A helical minibinder and its variants against NsrR

The target was the HTH-type transcriptional repressor NsrR of Escherichia coli: MQLTSFTDYGLRALIYMASLPEGRMTSISEVTDVYGVSRNHMVKIINQLSRAGYVTAVRGKNGGIRLGKSASAIRIGDVVRELEPLSLVNCSSEFCHITPACRLKQALSKAVQSFLTELDNYTLADLVEENQPLYKLLLVE

The starting design was a minibinder of 77 residues: QSPEEIIDFLFNVLDEFSAEEFEEIFADDEQLYEDMGFFLMVGNEGVEDLSREERRELRRLYRKVRRAVRRYRRRLQ

Co-folded model of the target and the binder:
Amino acid sequence: MQLTSFTDYGLRALIYMASLPEGRMTSISEVTDVYGVSRNHMVKIINQLSRAGYVTAVRGKNGGIRLGKSASAIRIGDVVRELEPLSLVNCSSEFCHITPACRLKQALSKAVQSFLTELDNYTLADLVEENQPLYKLLLVE
Amino acid sequence: QSPEEIIDFLFNVLDEFSAEEFEEIFADDEQLYEDMGFFLMVGNEGVEDLSREERRELRRLYRKVRRAVRRYRRRLQ
């Protein structure tokens, strides 16, 4: 199972911002340069993260983008809920006639909730705090 | 073009073009990407909060993007 590239790079953007010294702004171009991703894709990702309150923008000479809330207040499960489409099968009545009795949908829903519940045990701060190997890789690359 | 129409146009441009096409159209214009990012974060809901200067900047961005997209489309013919 693999997260979409949208969710993957959304999490990576947050990790990068959380790895920067406190108060340091970054930019869309800086983030895309670090990870080698398209600017078109990153603009869409940052827009959705901003609408959800995870990123904020500041205009002006010392402006840019930064985390919209403390890294310790950002649960990884919540970010995944925001960015990832979590429907695993199409059980709509339009597509599947056994939907009212579909045990498969129920089982998959429980698995998704277990996945998200596990991620709720981790904050963005947990991923970056005192992670010197990470800082070296983000600054060197 | 109203600020709302411009923001809708910018979203449509992002959706219309692949990553490779987008880079070909706009090249390494770092200021363009930052301006697009800002105004797309504002969105249609935040357009009323734009300053007069920001509205002028949005219109300048619109003209730049529109011109670049039109130039690219002509090359495809």

The site on NsrR combined helices, strands and loops. The helices presented nonpolar Ile28, Val43 and Ile46 among polar and basic residues, including Ser29, Arg39, Asn40, His41, Lys44, Asn47, Ser50 and Arg51. The strands contributed Val55 to Val58, Gly64 and Ile65, and the loops added Ser27 and Arg59.

All structures and binding effects described here were computed, and only experiments could confirm them. Each round made substitutions in the binder and compared the result with the reference, the best design up to that point.

Round 1. Gly37→Ile placed a branched side chain on the binder's third helix, where glycine had just grazed target Ile28 and Val43. The substitution was expected to reduce affinity and was dropped. No reliable pose emerged, possibly because the helix lay too close to the target to admit isoleucine.

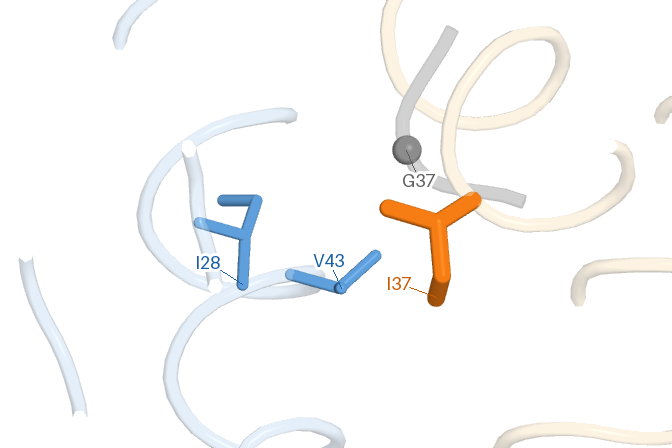
Gly37→Ile is shown with the old residue in gray, the new one in orange, and target Ile28 and Val43 in blue. Dashes in these pictures mark polar contacts in a single prediction; only those that persist from model to model count as bonds in the text.

Round 2. Gly37 having been retained, Glu30→Tyr replaced a residue that rested against target Ser29, near the like charge of target Asp33. Predicted affinity was essentially unchanged, and the reference stood. The variant could not be placed with confidence, so no contacts explained the result.

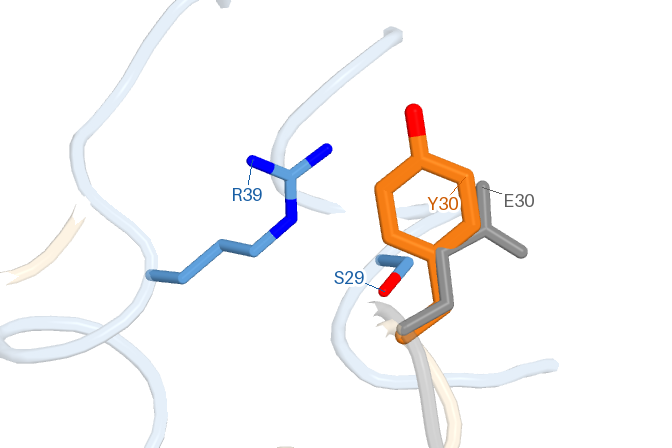
Glu30→Tyr appears beside target Ser29 and Arg39.

Round 3. Glu34→Arg reversed the charge of a residue that lay against target Ser27 and Ile28 and hydrogen-bonded to target Ser29 and the backbone of Ile28 and Ser29. A reduction in affinity was expected, so glutamate stayed. The new pose was uncertain. A carboxylate can accept hydrogen bonds from backbone amides, a role that arginine, a donor, probably could not fill.

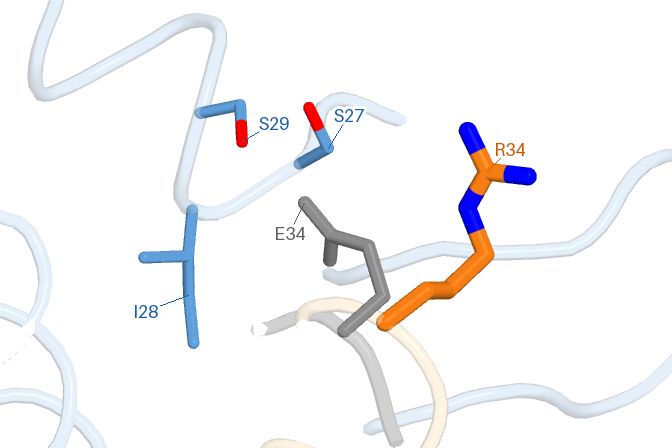
Glu34→Arg is drawn with target Ser27, Ile28 and Ser29.

Round 4. Phe22→Leu + Glu23→Asp + Tyr33→Met altered the second and third helices. The phenylalanine had touched target Asn40, while the glutamate had formed a salt bridge with target Arg39 and the tyrosine had leaned on that same arginine. The combination was expected to enhance affinity greatly and became the reference. In a shifted pose, Leu22 met target Asn40 and Lys44, Asp23 hydrogen-bonded to target Asn40, and Met33 touched target Asn40 and Val43. Binder Phe17 gained a backbone hydrogen bond to target Lys44, and binder Glu30 escaped the nearby like charge, although binder Glu57 lost its salt bridge to target Arg59. The smaller side chains may have let the helices settle more favorably, but none could be credited alone.

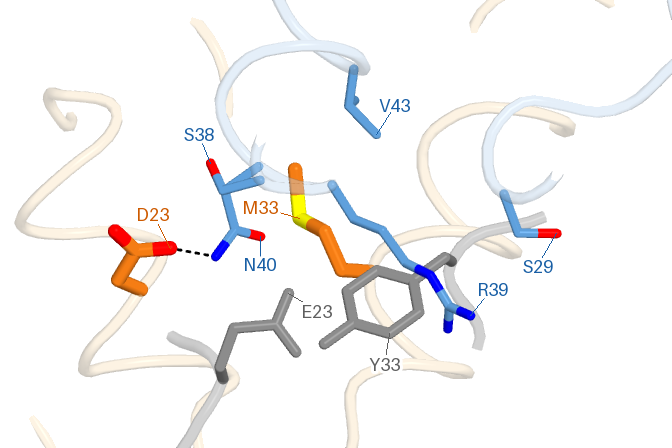
Tyr33→Met + Glu23→Asp are shown among target Ser29, Ser38, Arg39, Asn40 and Val43.

Round 5. Ala19→Leu + Leu40→Asn + Met41→Lys changed three nonpolar residues. The alanine had touched target His41, the leucine had brushed target Asn47, and the methionine had nestled against target Ile46, Ser50 and Ile65. A large reduction in affinity was predicted, and the set was discarded. No dependable pose was obtained. Putting a charge into methionine's largely nonpolar niche was a plausible cause, though its effect was not separated from the others.

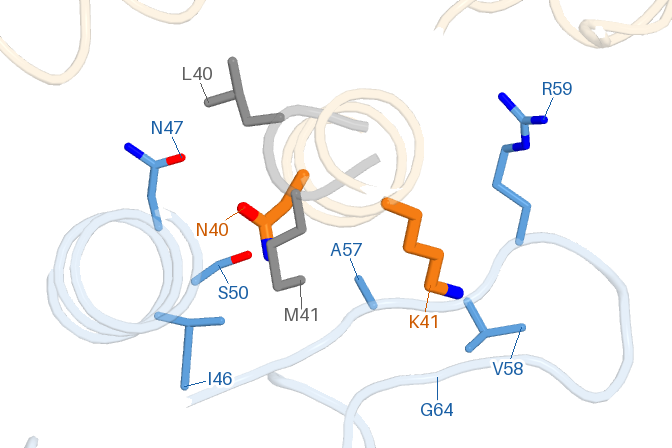
Met41→Lys + Leu40→Asn appear with target residues including Ile46, Asn47, Ser50 and Ala57.

Round 6. Phe38→Ile exchanged an aromatic ring that lay across target Ala57, Gly64 and Ile65. This was expected to reduce affinity, and phenylalanine was retained. Isoleucine still reached target Ala57 and Gly64 but not Ile65, and binder Leu14 and Phe17 lost their backbone hydrogen bonds to target Lys44. The broad ring probably covered the strands better than a short, branched chain.

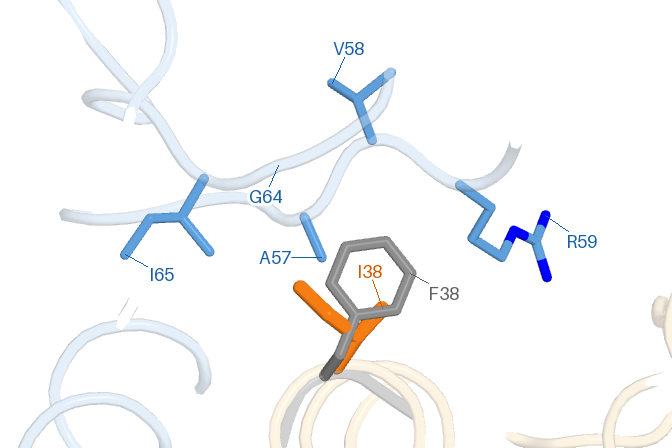
Phe38→Ile is drawn against target Ala57, Val58, Arg59, Gly64 and Ile65.

Round 7. Gly37→Val returned to the glycine that skimmed target Ile28 and Val43. Valine was expected to reduce affinity and was not kept. The binder adopted a different pose, in which Val37 made no persistent contact with the target. As with isoleucine, this suggested that added bulk disturbed the close approach of the helix.

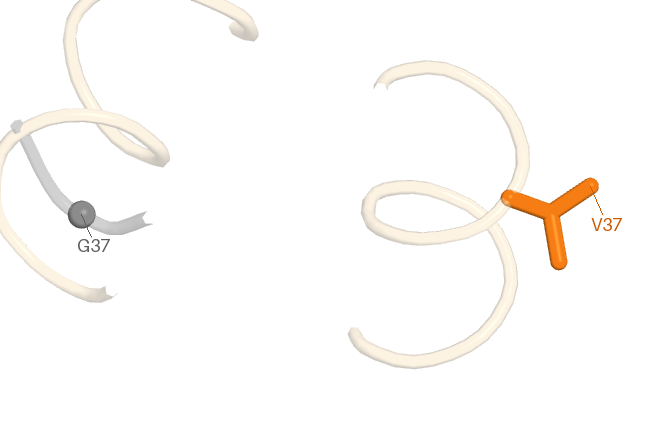
Gly37→Val is shown with the old binder laid onto the new pose.

Round 8. Asn44→Trp replaced an amide that hydrogen-bonded to target Asn47 and Ser50 and rested against target Arg51. Predicted affinity fell, leaving the reference in place. Tryptophan found no stable partner, and binder Glu30 lost a salt bridge to target Arg39. The large ring presumably could not reproduce the compact amide's hydrogen bonds.

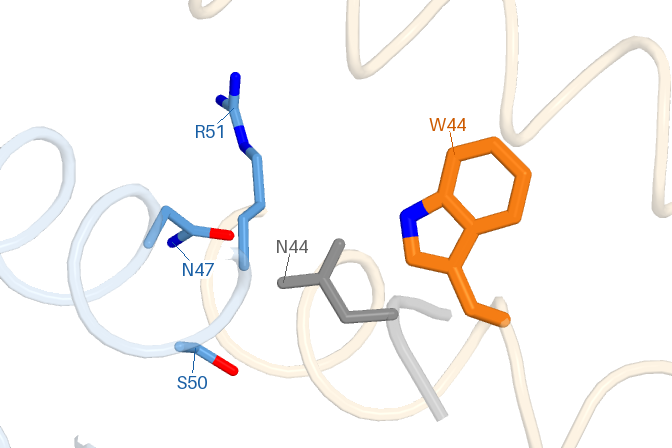
Asn44→Trp appears with target Asn47, Ser50 and Arg51.

Round 9. Met36→Phe changed a third-helix residue that had no consistent contact with the target. A large enhancement of affinity was expected, and this variant became the reference. The new ring lay against target Val43, while binder Ala19, Glu30 and Glu34 gained contacts with target Asn40, Arg39 and Ser27, respectively. Binder Glu34 gave up a salt bridge to target Arg39. The likely benefit was fuller burial of the valine by a rigid, nonpolar side chain.

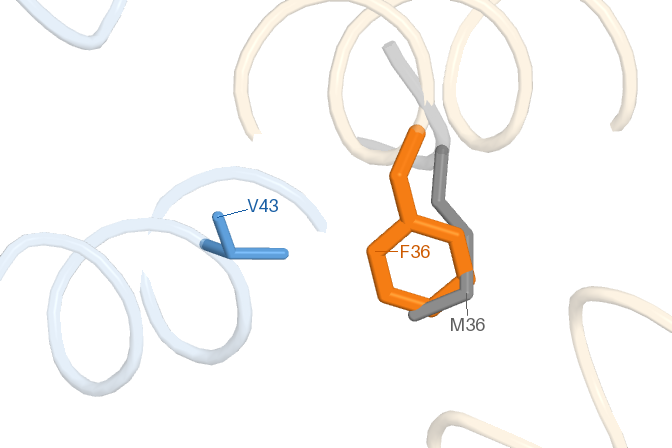
Met36→Phe is shown next to target Val43.

Round 10. Asn44→Asp put a carboxylate in place of the amide bonded to target Asn47 and Ser50. The substitution was expected to reduce affinity sharply and was rejected. Aspartate held no lasting target contact, and binder Asp23 lost its hydrogen bond to target Asn40. Since aspartate matches asparagine in size but cannot donate a side-chain hydrogen bond, the position seemed to require the amide's chemistry as well as its shape.

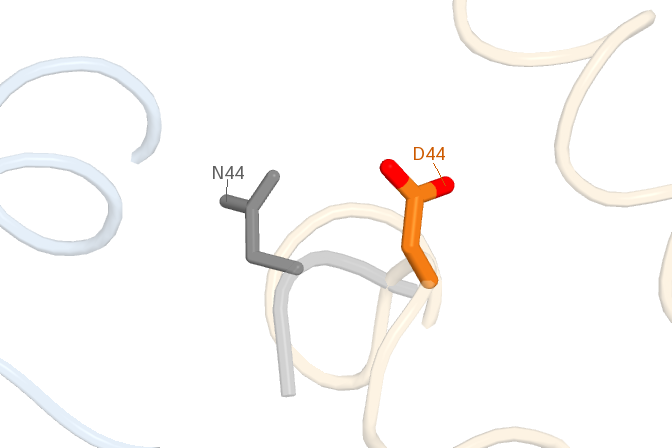
Asn44→Asp is drawn with the old binder superimposed on the new pose.

Round 11. Phe11→Tyr + Asp23→Glu + Glu45→Asp combined three conservative substitutions. The phenylalanine had grazed target Asn47 and Arg51, the aspartate had hydrogen-bonded to target Asn40, and the glutamate had done so to target Thr56 and the backbone of Ala57. Together they were expected to reduce affinity greatly, and none was carried forward. Binder Tyr11 remained peripheral and Glu23 still bonded to target Asn40, but binder Asp45 scarcely reached the strand. Shortening that acid was the likeliest cause, although it was not tested alone.

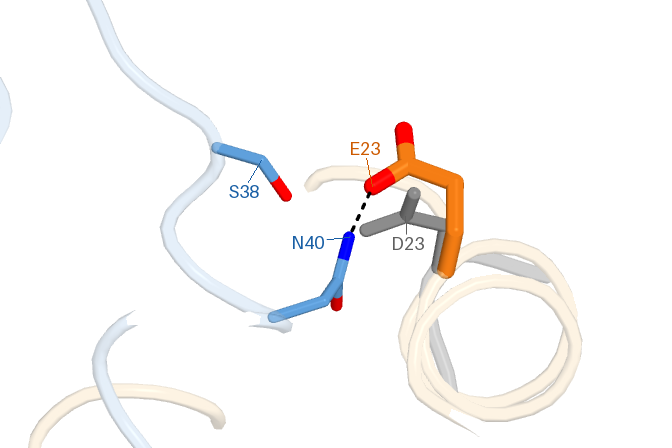
Asp23→Glu appears beside target Ser38 and Asn40.

Round 12. Asp49→Glu lengthened a loop residue in glancing contact with target Arg59. No appreciable change in affinity was expected, and aspartate remained. Glutamate touched the arginine just as lightly, suggesting that neither acid contributed much there.

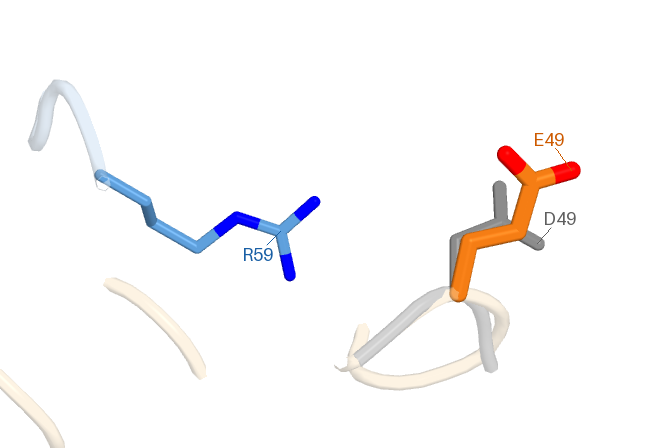
Asp49→Glu is shown near target Arg59.

Round 13. Ala19→Asp introduced a charge on the second helix, where alanine had touched target Asn40 and His41. It was expected to enhance affinity slightly and entered the reference. Aspartate hydrogen-bonded to target His41 and formed a salt bridge with target Lys44, while binder Leu14 lost its backbone hydrogen bond to that lysine. This loss, with the cost of stripping water from a carboxylate, may have limited the gain.

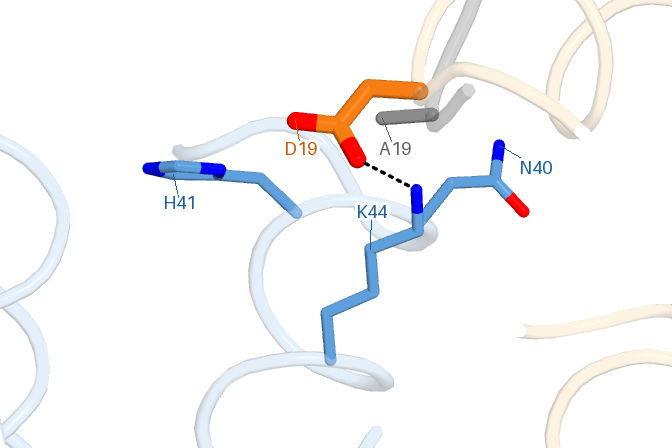
Ala19→Asp is drawn with target Asn40, His41 and Lys44.

Round 14. Phe11→Glu + Leu22→Thr + Gly37→Leu spanned three helices. The phenylalanine had brushed target Asn47 and Arg51, the leucine had rested on target Asn40, and the glycine had lain just within reach of target Ile28 and Val43. Predicted affinity dropped steeply, so the reference was kept. Binder Glu11 grazed target Arg51, Thr22 still met target Asn40, and Leu37 pressed against target Ile28, Val43, Ile46 and Asn47. However, binder Glu34, Phe38 and Val42 lost contacts with target Ser27, Gly64 and Arg59, respectively. Leucine may have gained its contacts at its neighbors' expense, consistent with the earlier results at that position, but the other substitutions could have contributed.

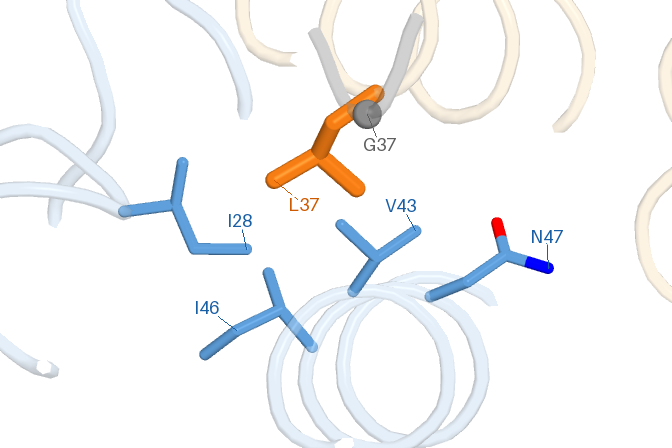
Gly37→Leu appears among target Ile28, Val43, Ile46 and Asn47.

Round 15. Phe11→Tyr, now alone, added a hydroxyl to the ring that skirted target Asn47 and Arg51. Affinity was expected to stay about the same, and the substitution was not adopted. Tyrosine made the same marginal contacts, which suggested that the loss in round 11 had come from one or both of its companions.

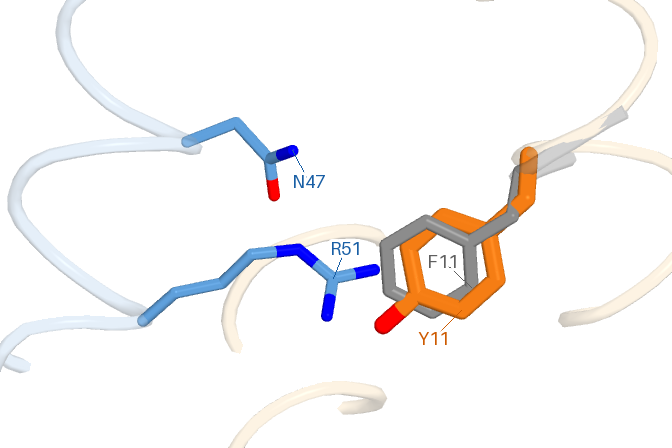
Phe11→Tyr is shown beside target Asn47 and Arg51.

The best design was the reference from round 13, carrying Ala19→Asp + Phe22→Leu + Glu23→Asp + Tyr33→Met + Met36→Phe. Its interface was modelled with confidence, and its predicted affinity was far higher than that of the start.

Its sequence was: QSPEEIIDFLFNVLDEFSDEELDEIFADDEQLMEDFGFFLMVGNEGVEDLSREERRELRRLYRKVRRAVRRYRRRLQ

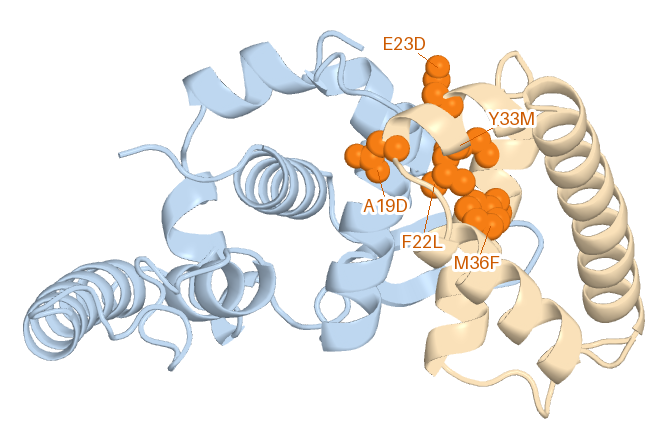
The whole final complex shows the target in pale blue and the binder in pale orange, with side chains that differ from the start as orange spheres.

Against NsrR, the predictions favored a binder whose third helix carried most of the interface on a nonpolar face. Phe36 covered target Val43, aromatic Phe38 lay over the strands, Met41 sat against target Ile46 and Ile65, and Gly37 apparently allowed a close approach. Precise polar groups flanked this face: Glu34 at the backbone of target Ile28 and Ser29, the Asn44 amide at target Asn47 and Ser50, and probably the full length of Glu45 at target Thr56 and Ala57. Binder Leu22, Asp23 and Met33 were favored as a group around target Asn40 and Val43, and Asp19 added a little at target His41 and Lys44. Binder positions 11 and 49 tolerated conservative changes. The predictions argued against bulk at binder position 37, charge reversal at 34, a short branched chain at 38, an acid or large ring at 44 and, less certainly, a charge at 41 or a shorter acid at 45.